Biochemist: The target is a DUF86 domain-containing protein from Fretibacterium: MVRAGAGMLLGDLYMSVENILRLFIEGVYKEKIPKDESWHKRLVDAGEEKGLLPPDIEPTLNGMRRFRHRLTHGYGIEMDEALLRENIPEAIRVYEKVETHIKSLFPELNEQL

The starting design is an antibody Fv: VH: EVQLVQSGAEVKKPGESLKISCKGSGYFLPDGILHWVRQAPGQRLEWMGSIDDEEDKIAYNQKFKDRFVFSLDTSVSTAYLQISSLKAEDTAVYYCARGNDKRLGYWGQGTTVTVSS VL: DIQMTQSPSSVSASVGDRVTITCSASQGIGKKLNWYQQKPGKAPKLLIYHASRLYSGVPSRFSGSGSGTDFTLTISSLQPEDFATYYCQYQNEDIGTFGGGTKLEIK

How does it sit?

Structural biologist: The structures, and every verdict on whether binding rises, falls or holds, are computed rather than measured. Numbering is sequential along each chain, with H: and L: marking the antibody's heavy and light chains; target residues have no prefix.

The site is mostly helical. In CDR-H1, H:F28 rests against L10, T60, G63, M64 and N87. The acidic H:D52, H:D53 and H:E54 of CDR-H2 meet R65, R66 and R70. CDR-H3 pairs H:D101 with K41, H:K102 with D45, and H:R103 with E48 and E58. The light chain mainly covers P55 and D56.

Biochemist: We begin with D to L at position H:31, where the aspartate has a backbone hydrogen bond with R66. Would the antibody bind better or worse?

Structural biologist: Better, by prediction, and this becomes the working design. The leucine finds no lasting partner, so the contacts don't explain the gain.

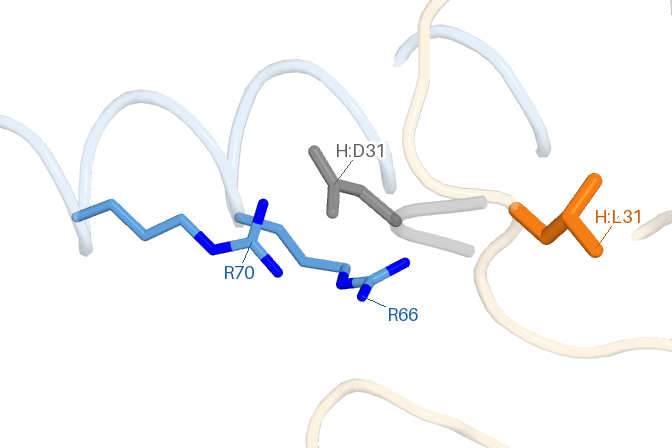
D to L at position H:31 near R66 and R70, with the old side chain gray, the new one orange and target residues blue. Throughout, dashed lines are the polar contacts of just the one model drawn; the text counts only contacts that most of the models share.

Biochemist: H:G99 in CDR-H3 grazes E58 and P59. Does G to R at position H:99 reduce binding?

Structural biologist: Yes, predicted binding falls sharply, and the glycine stays. The variant has no reliable placement on the target; perhaps there is no room for a long, charged side chain.

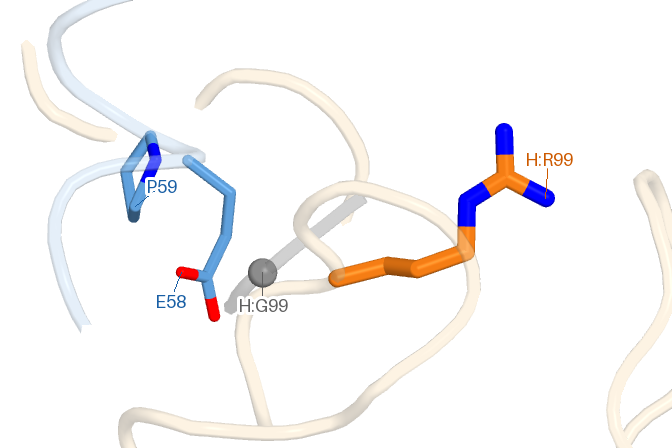
G to R at position H:99, overlaid on the earlier pose beside E58 and P59.

Biochemist: H:G32 lightly brushes N62 and R66. In what direction, if any, would G to D at position H:32 move binding?

Structural biologist: It is expected to stay put, so the substitution isn't kept. Aspartate settles against N62 and R66, but H:L29 loses L83, and the two changes may cancel.

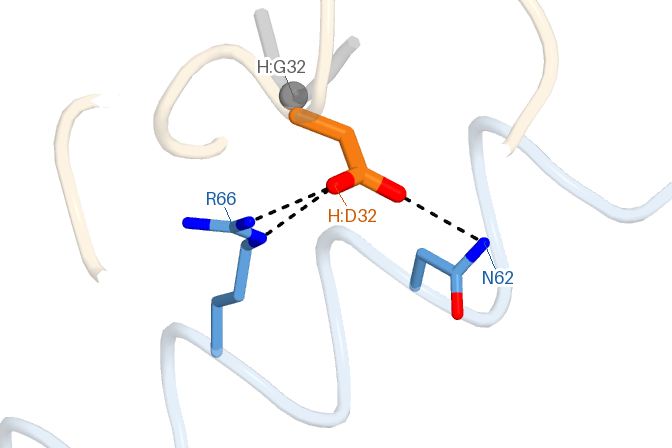
G to D at position H:32, with N62 and R66.

Biochemist: H:R103 forms salt bridges with E48 and E58 and also lies against E58. Is R to K at position H:103 likely to gain or lose affinity?

Structural biologist: It is predicted to lose a great deal, so arginine remains. Lysine keeps both salt bridges but loses the packing. That suggests charge alone is insufficient, and that arginine's broad, flat guanidinium group matters.

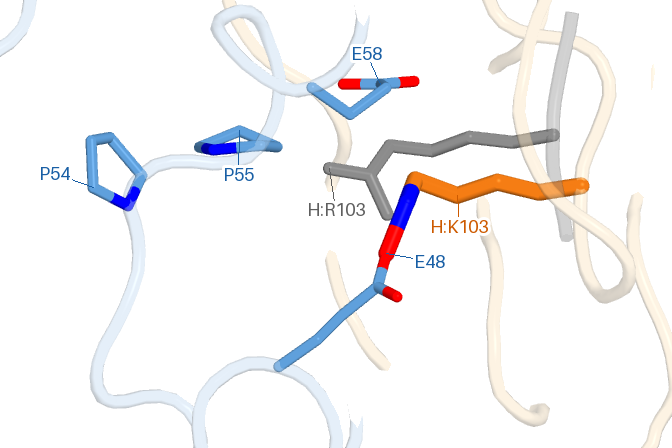
R to K at position H:103, with E48, P55 and E58.

Biochemist: The framework residue L:Y49 leans on P55. Is Y to W at position L:49 an improvement?

Structural biologist: No, a predicted regression, and it is dropped. Tryptophan contacts E48 instead. Some contacts form elsewhere, but hydrogen bonds from H:F28 to N87 and H:Y106 to D56 disappear. The larger ring may nudge the whole antibody into a poorer fit.

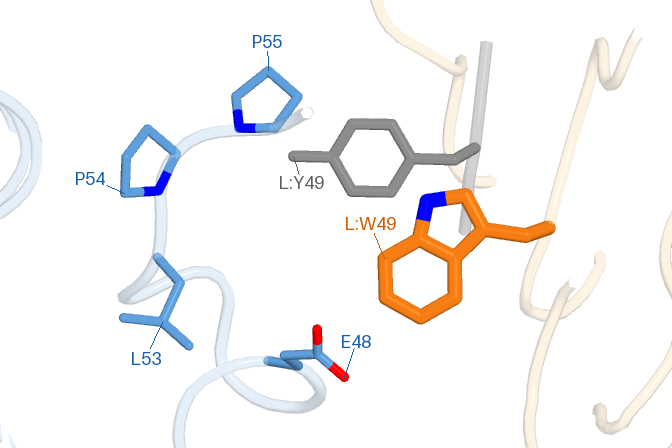
Y to W at position L:49, with E48, P54 and P55.

Biochemist: H:P30 sits against R66 and R70. Is the effect of P to A at position H:30 positive, negative or null?

Structural biologist: Null, as modelled, and proline stays. Alanine holds neither contact steadily, which suggests they contribute little.

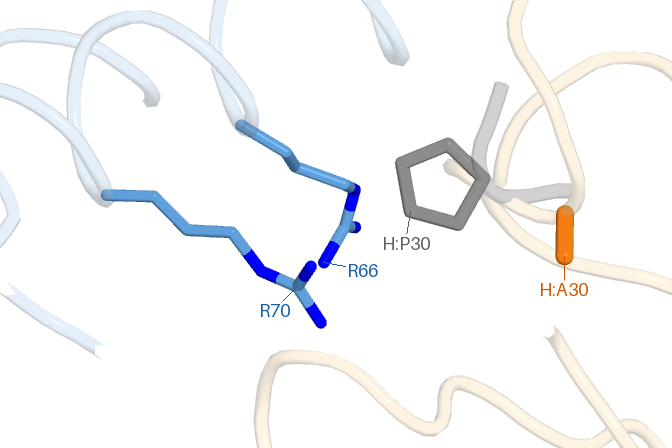
P to A at position H:30, with R66 and R70.

Biochemist: H:G105 in CDR-H3 only just reaches E58. Would binding be better or worse after G to W at position H:105?

Structural biologist: Better, the prediction says, and tryptophan joins the working design. It hydrogen-bonds to E58 and spreads over E58, P59 and N62. H:N100 stops packing against E58, and H:Y106 and L:Y55 each give up an interaction with D56, but the indole's broad surface probably more than repays that.

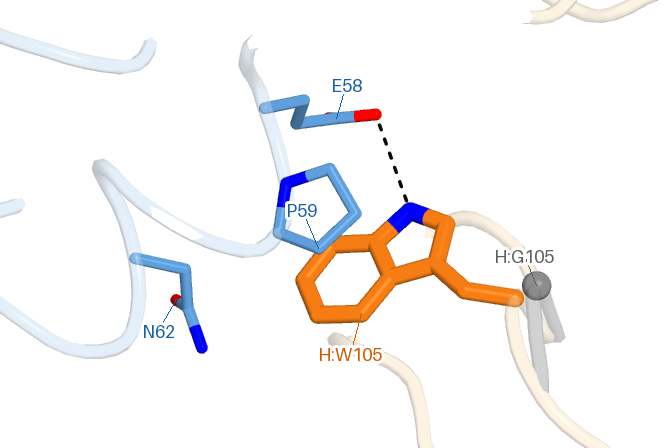
G to W at position H:105 beside E58, P59 and N62, with the old binder overlaid on the new pose.

Biochemist: With that ring covering E58, P59 and N62, does W to T at position H:105 reduce binding?

Structural biologist: Yes, the computed loss is large. Threonine makes no lasting contact. Although H:N100 regains its packing against E58, H:R103 loses its salt bridge there and H:E54 leaves H69. Threonine seems too short to replace the ring.

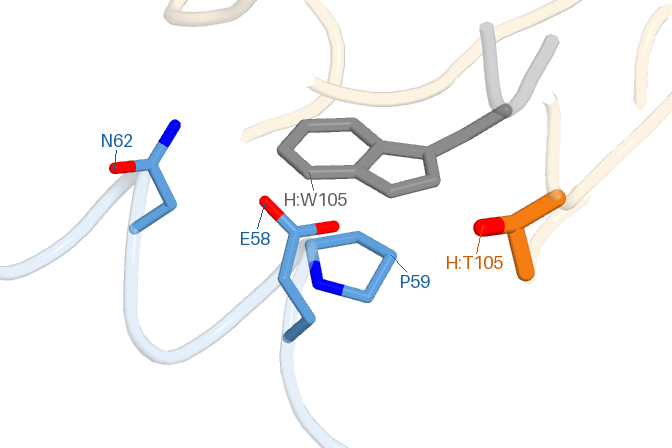
W to T at position H:105, with E58, P59 and N62.

Biochemist: Starting from the same tryptophan and its three partners, which way would W to V at position H:105 move binding?

Structural biologist: Downward, in the prediction. Valine merely skims E58, and the same H:R103 and H:E54 contacts go. Hydrophobic character without reach apparently isn't enough, so tryptophan stays.

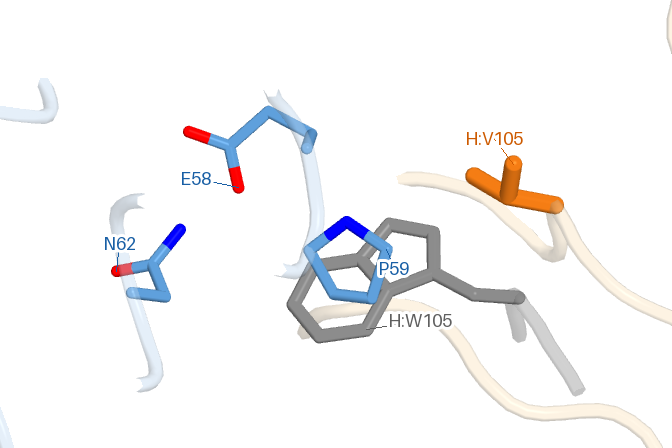
W to V at position H:105, with E58, P59 and N62.

Biochemist: L:L54 in CDR-L2 has only a glancing contact with P55. Is L to M at position L:54 likely to gain or lose affinity?

Structural biologist: Likely neither; predicted affinity holds, and leucine is retained. Methionine hardly reaches P55 either, so this exchange of hydrophobic side chains is probably too peripheral to matter.

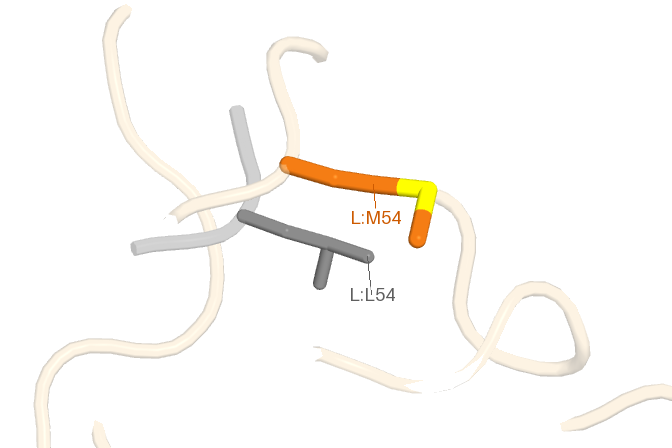
L to M at position L:54, with no target residue near enough to draw.

Biochemist: Back to the tryptophan over E58, P59 and N62. Does W to R at position H:105 represent an improvement?

Structural biologist: No, a large predicted regression, and it is discarded. Arginine keeps only P59, while H:F28 loses F67. Despite its positive charge, it forms no salt bridge with E58, so the position seems to reward a broad ring over length or charge.

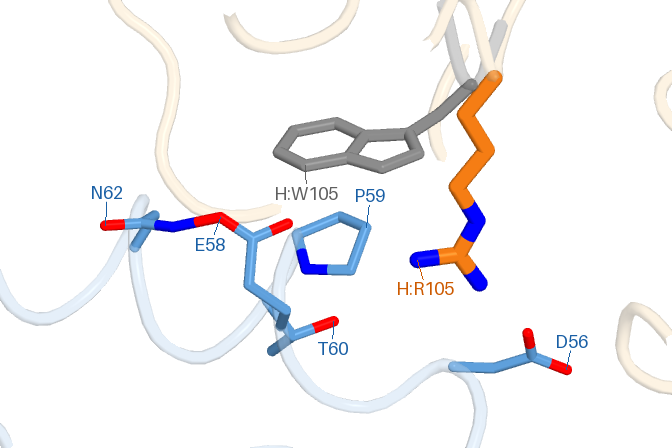
W to R at position H:105, with D56, E58, P59 and N62.

Biochemist: L:S56 lies against the target's D56. Is the effect of S to D at position L:56 positive, negative or null?

Structural biologist: Null, by computation, so serine stays. Aspartate keeps the contact but brings two negative charges together, while H:L31 picks up G63. Solvent may screen the repulsion, or the added contact may offset it.

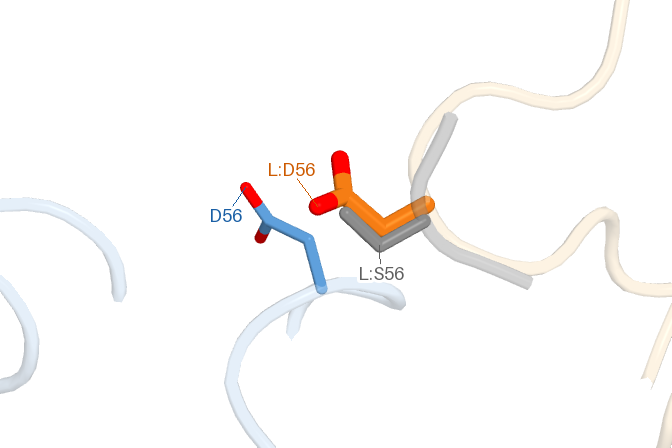
S to D at position L:56, with the target's D56.

Biochemist: In the working design, H:N100 hydrogen-bonds to E58. Would binding be better or worse after N to R at position H:100?

Structural biologist: Much worse, according to the prediction, and asparagine is kept. No dependable bound arrangement emerges. Arginine might look suited to a nearby glutamate, but it may be too long for this spot.

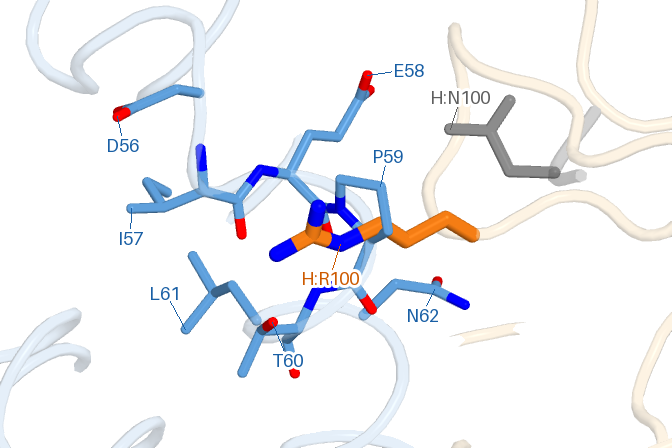
N to R at position H:100, overlaid on the earlier pose near E58, P59 and N62.

Biochemist: H:F28 now nestles among L10, G63, M64, F67 and N87. Does F to Y at position H:28 reduce binding?

Structural biologist: No, modelled binding holds, though the substitution isn't adopted. Tyrosine shifts to L83 and L84, and H:L29 takes over G63, M64 and F67. The loop appears to compensate, keeping this largely nonpolar patch covered with a different residue.

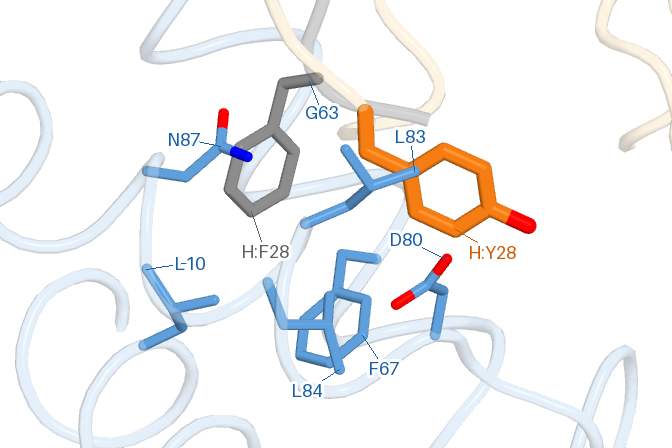
F to Y at position H:28, with L10, G63, F67, L83, L84 and N87.

Biochemist: H:D53 currently forms salt bridges with R66 and R70. Where, if anywhere, would D to E at position H:53 move binding?

Structural biologist: Nowhere much, as predicted, and aspartate remains. Glutamate loses both bridges and only brushes R66, and H:E54 loses its bridge to R65. New backbone hydrogen bonds, H:P30 with R66 and H:L31 with N62, may make up the difference.

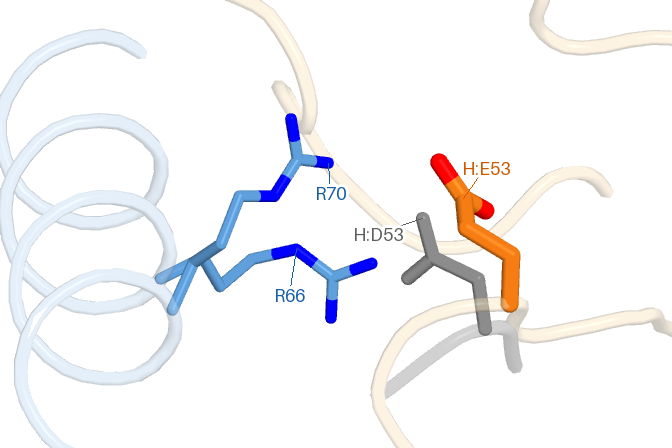
D to E at position H:53, with R66 and R70.

Biochemist: This round replaces the asparagine that hydrogen-bonds to E58. Is N to I at position H:100 likely to gain or lose affinity?

Structural biologist: A heavy loss is expected, so it is set aside. The antibody can't be placed with any certainty. Isoleucine's side chain cannot hydrogen-bond, and its branching near the backbone may strain the loop.

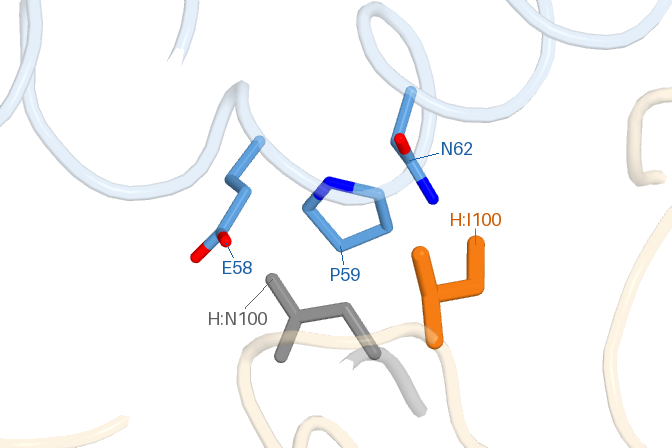
N to I at position H:100, with E58, P59 and N62.

Biochemist: And N to L at position H:100, replacing that same partner of E58: is that an improvement?

Structural biologist: No, a severe predicted regression, again without a trustworthy complex. Leucine is closer to asparagine in shape, so length or branching alone can't explain all three substitutions. The compact polar amide probably matters, for meeting E58 or shaping CDR-H3, and it stays.

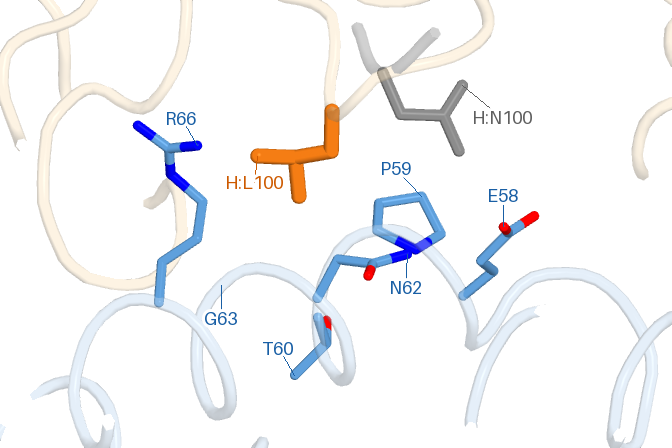
N to L at position H:100, with E58, P59, N62 and R66.

Biochemist: H:G32 now makes just a faint contact with R66. Is the effect of G to L at position H:32 positive, negative or null?

Structural biologist: Positive, in the prediction, and it is carried forward. Leucine rests on N62, and H:Y27 gains F67, L83 and L84, although H:D53 loses its bridge to R66. Aspartate also reached N62, in an earlier working design, without benefit. The gain may therefore come from the loop settling so that H:Y27 covers more hydrophobic surface.

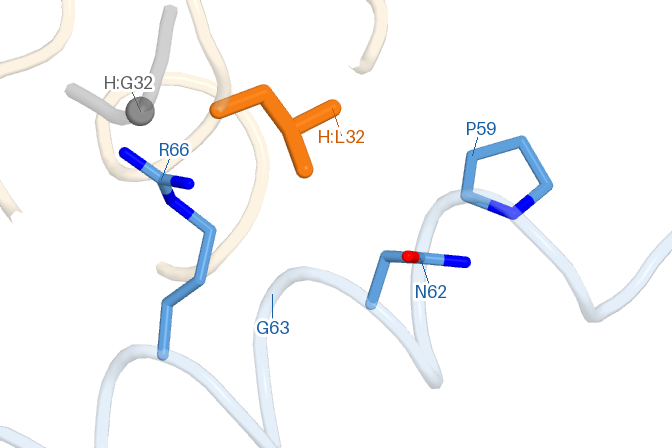
G to L at position H:32, with P59, N62, G63 and R66.

Biochemist: Which design comes out best overall?

Structural biologist: The one combining D to L at position H:31, G to L at position H:32 and G to W at position H:105. It is predicted to bind far better than the start, with a confidently modelled interface: VH: EVQLVQSGAEVKKPGESLKISCKGSGYFLPLLILHWVRQAPGQRLEWMGSIDDEEDKIAYNQKFKDRFVFSLDTSVSTAYLQISSLKAEDTAVYYCARGNDKRLWYWGQGTTVTVSS VL: DIQMTQSPSSVSASVGDRVTITCSASQGIGKKLNWYQQKPGKAPKLLIYHASRLYSGVPSRFSGSGSGTDFTLTISSLQPEDFATYYCQYQNEDIGTFGGGTKLEIK

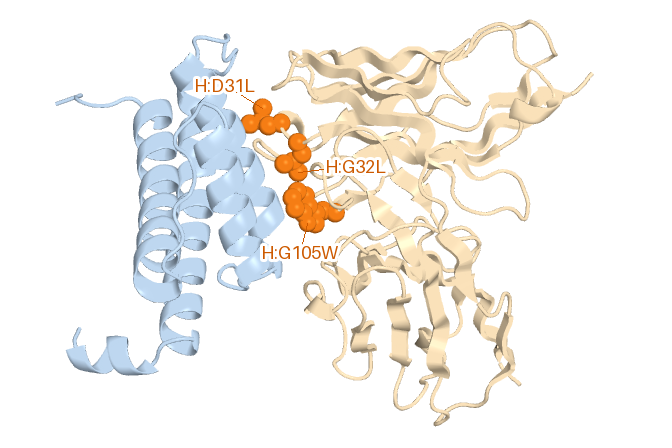
The whole final complex, with the target pale blue, the binder pale orange and side chains that differ from the start as orange spheres.

Biochemist: So what does this target want from a binder?

Structural biologist: The predictions favor a hydrophobic CDR-H1. Aromatic H:Y27 and H:F28 cover the patch around L10, M64, F67, L83 and L84. In the final complex, H:L31 reaches F67 and R70, and H:L32 sits on N62. They also favor tryptophan at H:105, across E58, P59 and N62, over glycine, threonine, valine or arginine.

Around those, the favored design matches charges: acidic CDR-H2 residues face R65, R66 and R70, H:D101 faces K41, and H:K102 and H:R103 face D45, E48 and E58. Shape seems to count too, since arginine is strongly preferred to lysine at H:103. The substitutions tried at H:28, H:30, H:53, L:54 and L:56 make little predicted difference. The predictions argue against arginine in place of H:G99, tryptophan in place of L:Y49 beside P55, and long or nonpolar replacements for the small amide of H:N100.